The target was an NlpC/P60 family protein from Paenibacillus sp. NEAU-GSW1, or possibly one domain of it.

Target sequence: MNYGKHFVGLRYRKHPPQRAMDCSSFVQSVYAKYGISLPRTAIEQSLFGSFVPKNDLRIGDLLFFYVPGKYPFKDIVGHVAIYAGNQTFIHCVAPYKVVITKMSKPYWKKTYLFSKRISALRANRY

Starting nanobody, numbered sequentially along the chain: QVQLQESGGGLVQAGGSLRLSCAASGNFFIVLRMGWYRQAPGKEREFVAGIRLNQTANYADSVKGRFTISRDNAKNTVYLQMNSLKPEDTAVYYCAVRVLLNPRSLSLKDYWGQGTQVTVSS

Folding the sequences together gives this model.
Amino acid sequence: MNYGKHFVGLRYRKHPPQRAMDCSSFVQSVYAKYGISLPRTAIEQSLFGSFVPKNDLRIGDLLFFYVPGKYPFKDIVGHVAIYAGNQTFIHCVAPYKVVITKMSKPYWKKTYLFSKRISALRANRY
Amino acid sequence: QVQLQESGGGLVQAGGSLRLSCAASGNFFIVLRMGWYRQAPGKEREFVAGIRLNQTANYADSVKGRFTISRDNAKNTVYLQMNSLKPEDTAVYYCAVRVLLNPRSLSLKDYWGQGTQVTVSS
């Protein structure tokens, strides 16, 4: 019960640049502050949690996108962001910049794949 | 080792409807694509409809407007609603999926169902 409320008030913070700062390392560092250890890559992170319909998003939910040209297929996760409310998300974009982006922006609307909700209780156990 | 469980085929009169379903289970990380192919006697297997993880669907020209594909990502199940069926839709319908077996090596593999007969009488 109380673990879900930790993500309702999730606060965005810029992560200081590190050698591997990217979309998934940003997500990893955000969730680590709440005691949740996520894997290093966006693809691996996309395997955690439960699917969330786009119209049931909550602050803290993970959004997954493909990146045109990064992999041979459009279905493969190449980017991850954190839902920040009001149809916006926060993510690390090149060059190592953390920004808030509207879900309605054409590029992000077109490349959207699915969303996941991470359970604090389950993640804390591992 | 992925298993596909198909159901919903059968005999129907021309103009009728059928709903096919296919559930994927087994050892995989995520189902990227799901779809349906069909093979009529003496013909090669042909694409019918496909649907991606983000619900984007595509159809063969011969079925557009009559067939609707959908998927339930939580259940790894794909559906094909077939309306306004014609005798030329008679075929064995095969479920096909593309799965991610290993996210680190990007190991992908295609799996096929055993097929379900759809027969449309004139």

All structures and binding effects described here were predicted by computation, and none was measured.

The first mutant carried F29Y in the binder's CDR1. The starting design could not be placed reliably on the target, so F29 had no identifiable partners. With F29Y applied, predicted binding remained about the same. The added hydroxyl left the binding mode unresolved, and the starting design was retained.

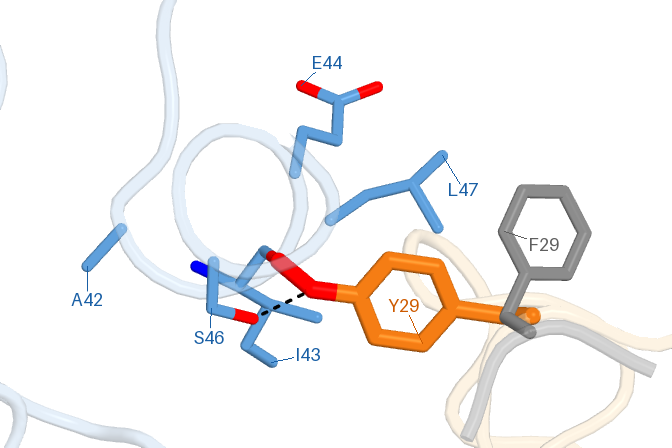
F29Y near the target's I43, E44, S46 and L47, with the old side chain gray, the new one orange and target residues blue. Each close-up shows one of several predicted models, with close polar atoms joined by dashes; a bond that most other predictions lack is treated as absent in the text.

L106Q replaced a CDR3 leucine, also without known partners, with a polar amide. Predicted affinity stood below that of the starting design. The mutant's position was uncertain too, so no contact could explain the decline.

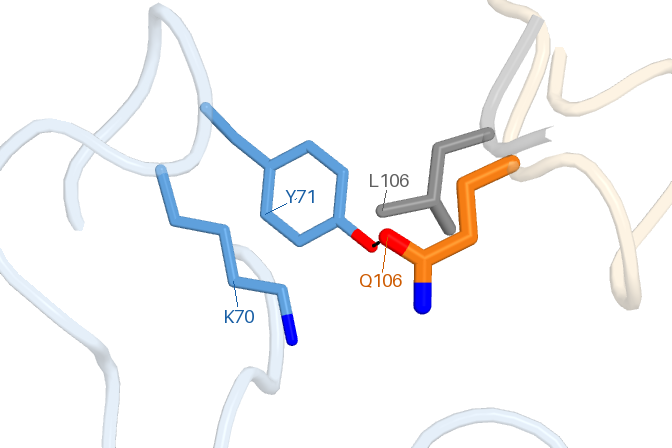
L106Q near the target's K70 and Y71, with the old binder laid onto the new pose.

L106K and L108E put opposite charges in place of two CDR3 leucines whose surroundings were undefined. Per the model, the pair probably lowered affinity. No dependable pose emerged, and the effects of the two charges could not be separated.

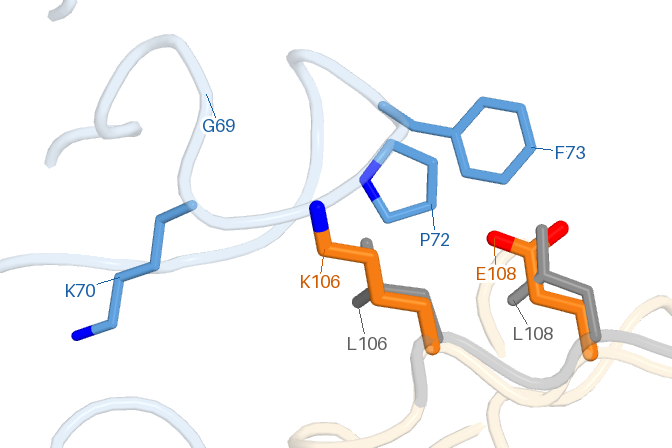
L106K and L108E near the target's K70, P72 and F73, with the old binder laid onto the new pose.

The next mutant combined N54Y in CDR2 with L106I, again at positions without assigned contacts. With both applied, binding was expected to weaken. The complex remained too uncertain to suggest a cause, and the starting design stayed in place.

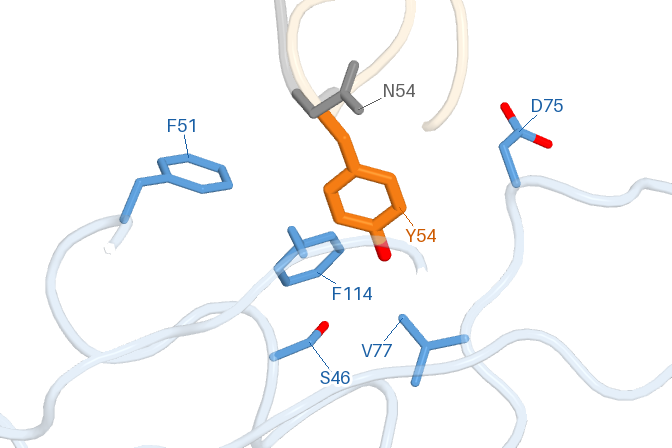
N54Y near the target's S46, F51, D75 and F114, with the old binder laid onto the new pose.

L108V shortened one of the unplaced CDR3 leucines by a carbon. Predicted affinity stood above that of the starting design. The nanobody now had a credible pose, with V108 against the target's F73. A compact hydrophobic side chain may have let the loop settle beside that ring, and this mutant became the best design so far.

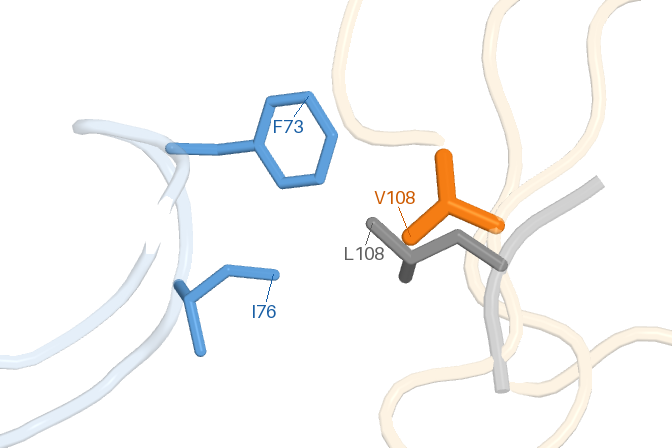
L108V with the target's F73 and I76.

F29Y was then paired with L53I in CDR2. The binder's F29 had rested on the target's L47, and its L53 on the target's F114. Per the model, the pair probably boosted affinity greatly. Y29 stayed on L47, while I53 reached the target's F51 and L113 as well as F114, although the binder's N54 stopped packing against the target's Y112. Isoleucine, which branches closer to the backbone, plausibly fitted this hydrophobic cluster better. Neither mutation was tested alone in this background, so the credit remained shared, and both were carried forward.

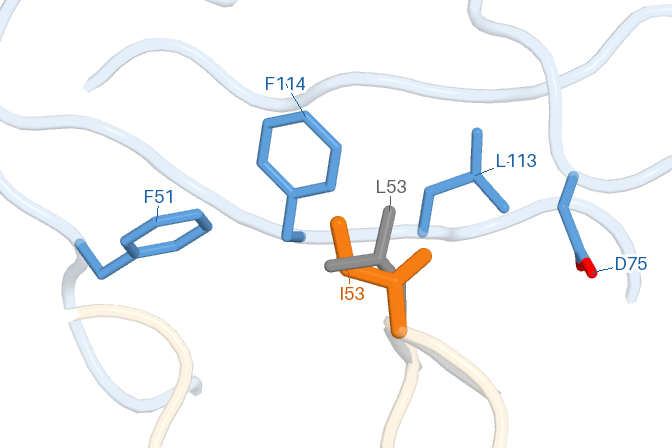
L53I with the target's F51, D75, L113 and F114.

Y29A and R33E altered two CDR1 residues, the tyrosine lying against the target's L47 and the arginine forming a salt bridge with the target's D75. With these applied, binding was expected to weaken sharply. The model could no longer place the nanobody reliably. Alanine offered little packing surface and glutamate would tend to repel D75, so either could have contributed. Both were discarded.

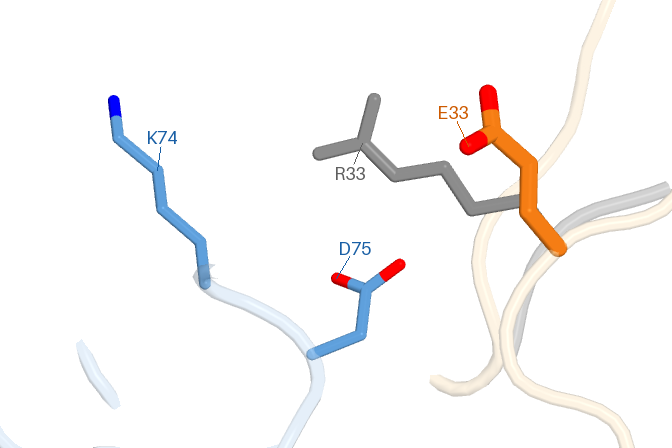
R33E with the target's K74 and D75.

I53P changed the residue that touched the target's F51, L113 and F114. Predicted affinity stood below that of the best design so far. P53 touched only the target's D75. Its ring, tied back to the backbone, was probably unable to reach the hydrophobic cluster, and isoleucine was kept.

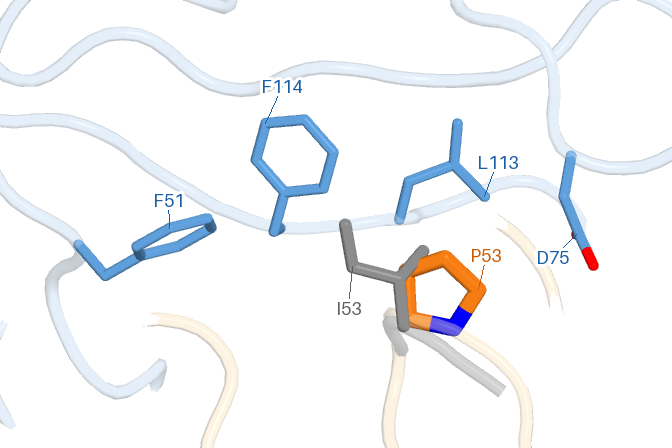
I53P with the target's F51, D75, L113 and F114.

I53M offered the same three target residues a longer, unbranched side chain. Per the model, it probably lowered affinity substantially. M53 kept F51 and F114 but missed L113, and the binder's I30 shifted from the target's F114 to L47. Shape evidently mattered as well as hydrophobicity, though the contacts did not explain why methionine fared worse than proline.

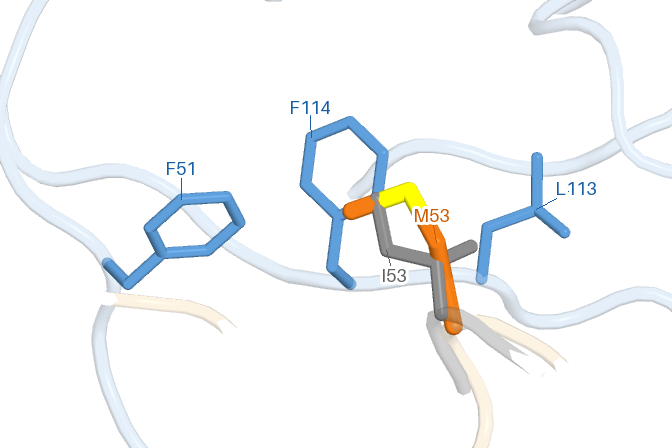
I53M with the target's F51, L113 and F114.

N54G was combined with D110T in CDR3. The binder's N54 had hydrogen-bonded to the backbone of the target's Y112, and had met the target's L113 through both packing and a backbone-to-backbone hydrogen bond. D110 had no lasting partner on the target. With both mutations applied, binding was expected to weaken markedly. G54 only grazed L113 and T110 stayed out of steady contact, while the binder's I30 picked up the target's L47. The missing hydrogen bonds were a likely cause, but an indirect effect of D110T could not be excluded. Neither mutation was kept.

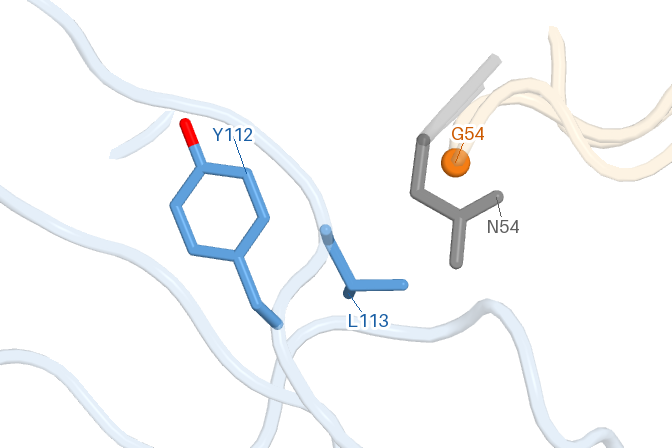
N54G with the target's Y112 and L113.

R52Y replaced a CDR2 arginine that formed a salt bridge with the target's D75 and lay against the target's K74, despite their like charges. Predicted affinity stood far below that of the best design so far. Y52 merely packed against D75. The salt bridge and the packing along K74 were apparently worth more than any relief from repulsion, so arginine stayed.

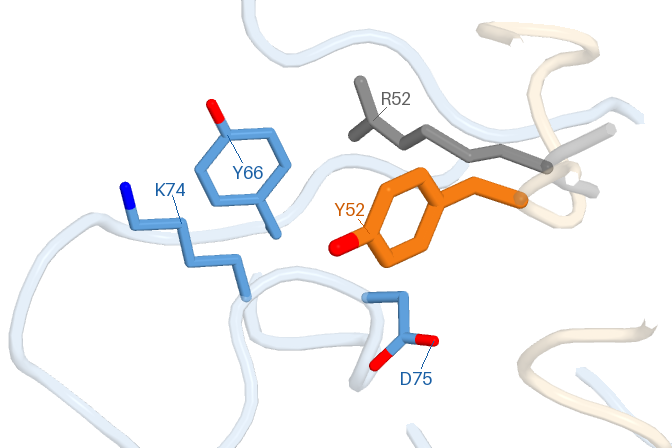
R52Y with the target's Y66, K74 and D75.

I30L moved the branch point of a CDR1 side chain that touched the target's F114. Per the model, it probably boosted affinity. L30 spanned the target's L47 and F114, and the binder's P103 also gained contact with L47. Branching farther from the backbone seemed to let one residue join the target's helix to its neighbouring strand. This became the best design so far.

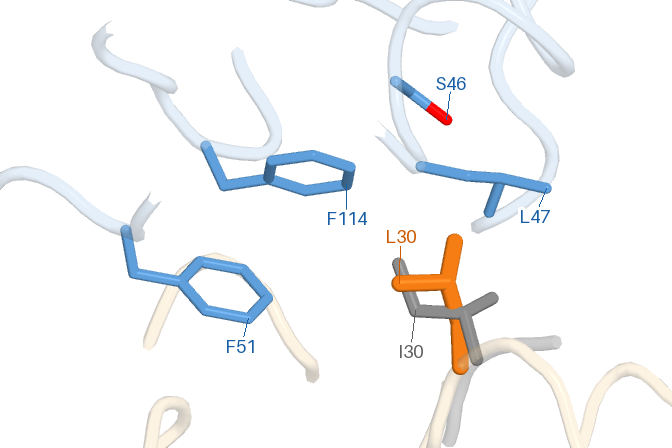
I30L with the target's S46, L47, F51 and F114.

R33G removed a side chain that both packed against the target's D75 and formed a salt bridge with it. With R33G applied, binding was expected to weaken. G33 made no persistent contact, and the binder's L32 moved from D75 to the target's I76. In CDR2, I53 lost the target's F51 and N54 lost its backbone bond to the target's L113. The arginine thus appeared to help position its neighbours as well as supply charge, and it was retained.

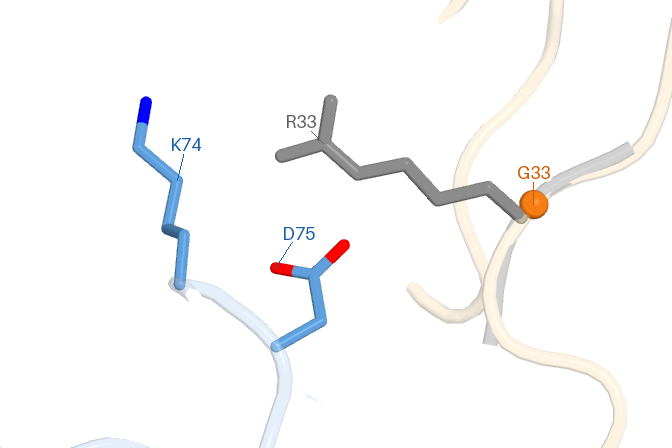
R33G with the target's K74 and D75.

Y29R and L106I changed residues resting on the target's L47 and Y71, respectively. Predicted affinity stood above that of the best design so far. R29 still lay against L47, presumably through its aliphatic stem, and I106 touched the target's I76 as well as Y71. The binder's P103 gained the target's E44, while N54 lost its backbone bond to the target's L113. Broader CDR3 packing may have helped, but neither mutation was isolated, and L106I had earlier accompanied N54Y in a predicted decline. Y29R and L106I were carried forward together.

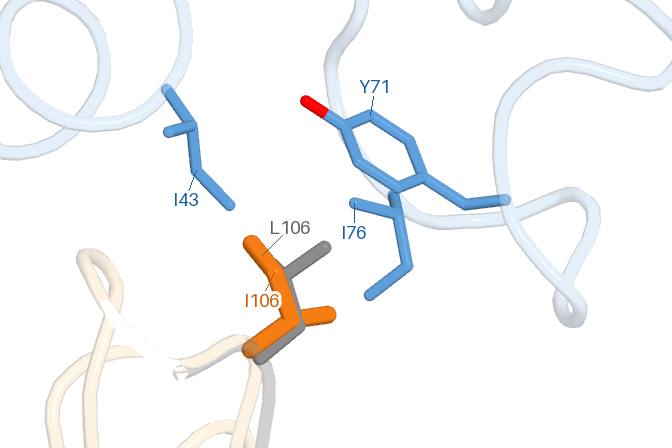
L106I with the target's I43, Y71 and I76.

I53S and N54V reversed the polarity of two adjacent CDR2 positions. I53 had touched the target's F51, L113 and F114, while N54 had bonded to the backbone of the target's Y112 and rested on L113. Per the model, the pair probably lowered affinity severely. S53 took over the bond to Y112 and touched L113, but lost both aromatic partners, and V54 had no stable contact. Elsewhere, the binder's R52 gained the target's Y66 and L113, its Q55 hydrogen-bonded to the target's K54, and its L100 left the target's I43. The new contacts apparently could not replace a hydrophobic anchor with a polar neighbour, and the pair was rejected.

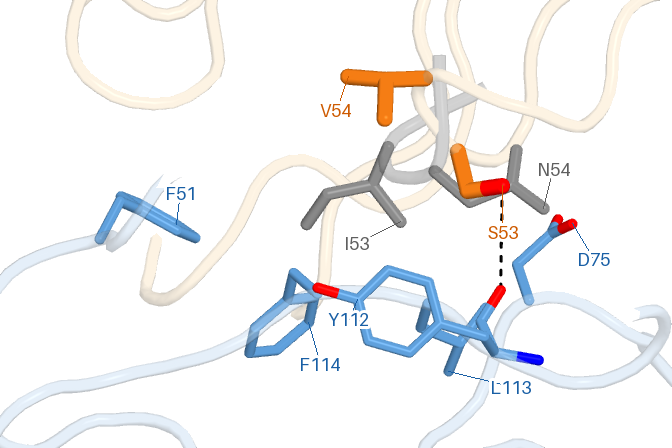
I53S and N54V with the target's F51, D75, Y112, L113 and F114.

The best design overall was the mutant that introduced Y29R and L106I. It differed from the start by F29R, I30L, L53I, L106I and L108V, and had a confidently modelled interface and far better predicted binding.

Final sequence: QVQLQESGGGLVQAGGSLRLSCAASGNFRLVLRMGWYRQAPGKEREFVAGIRINQTANYADSVKGRFTISRDNAKNTVYLQMNSLKPEDTAVYYCAVRVLLNPRSISVKDYWGQGTQVTVSS

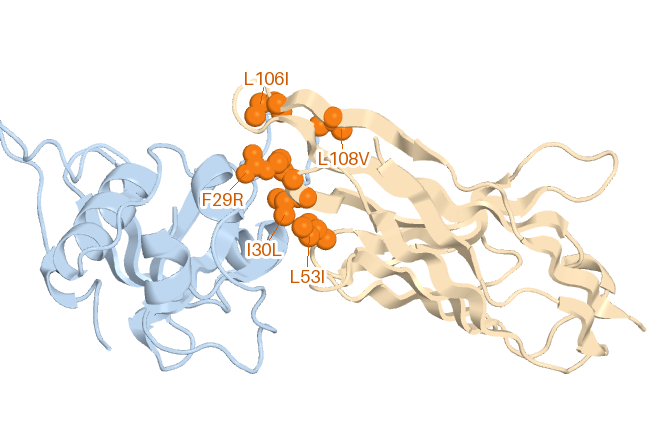
The whole final complex, with the target pale blue, the binder pale orange and the side chains that differ from the start as orange spheres.

Against this target, the predictions favored closely fitted hydrophobic side chains flanked by a few polar anchors. The target's L47, F51, L113 and F114 were best served by leucine at binder position 30 and isoleucine at 53, with position 29 accepting either a ring or arginine against L47. The target's D75 called for arginines at binder positions 33 and 52, and the backbone of its Y112 suited a hydrogen-bonding asparagine at 54. In CDR3, the favored design set isoleucine at 106 against the target's Y71 and I76, and valine at 108 against its F73. The binder's L100 and P103 covered the target's I43, and R104 formed a salt bridge with the target's E44, though these three positions were never varied.

The predictions argued against removing either arginine at D75, placing proline or methionine at binder position 53, or putting glutamine at 106. They also disfavored, though only in combined mutants, alanine at 29, glutamate at 33, serine at 53, loss of the asparagine at 54, and charges at 106 and 108.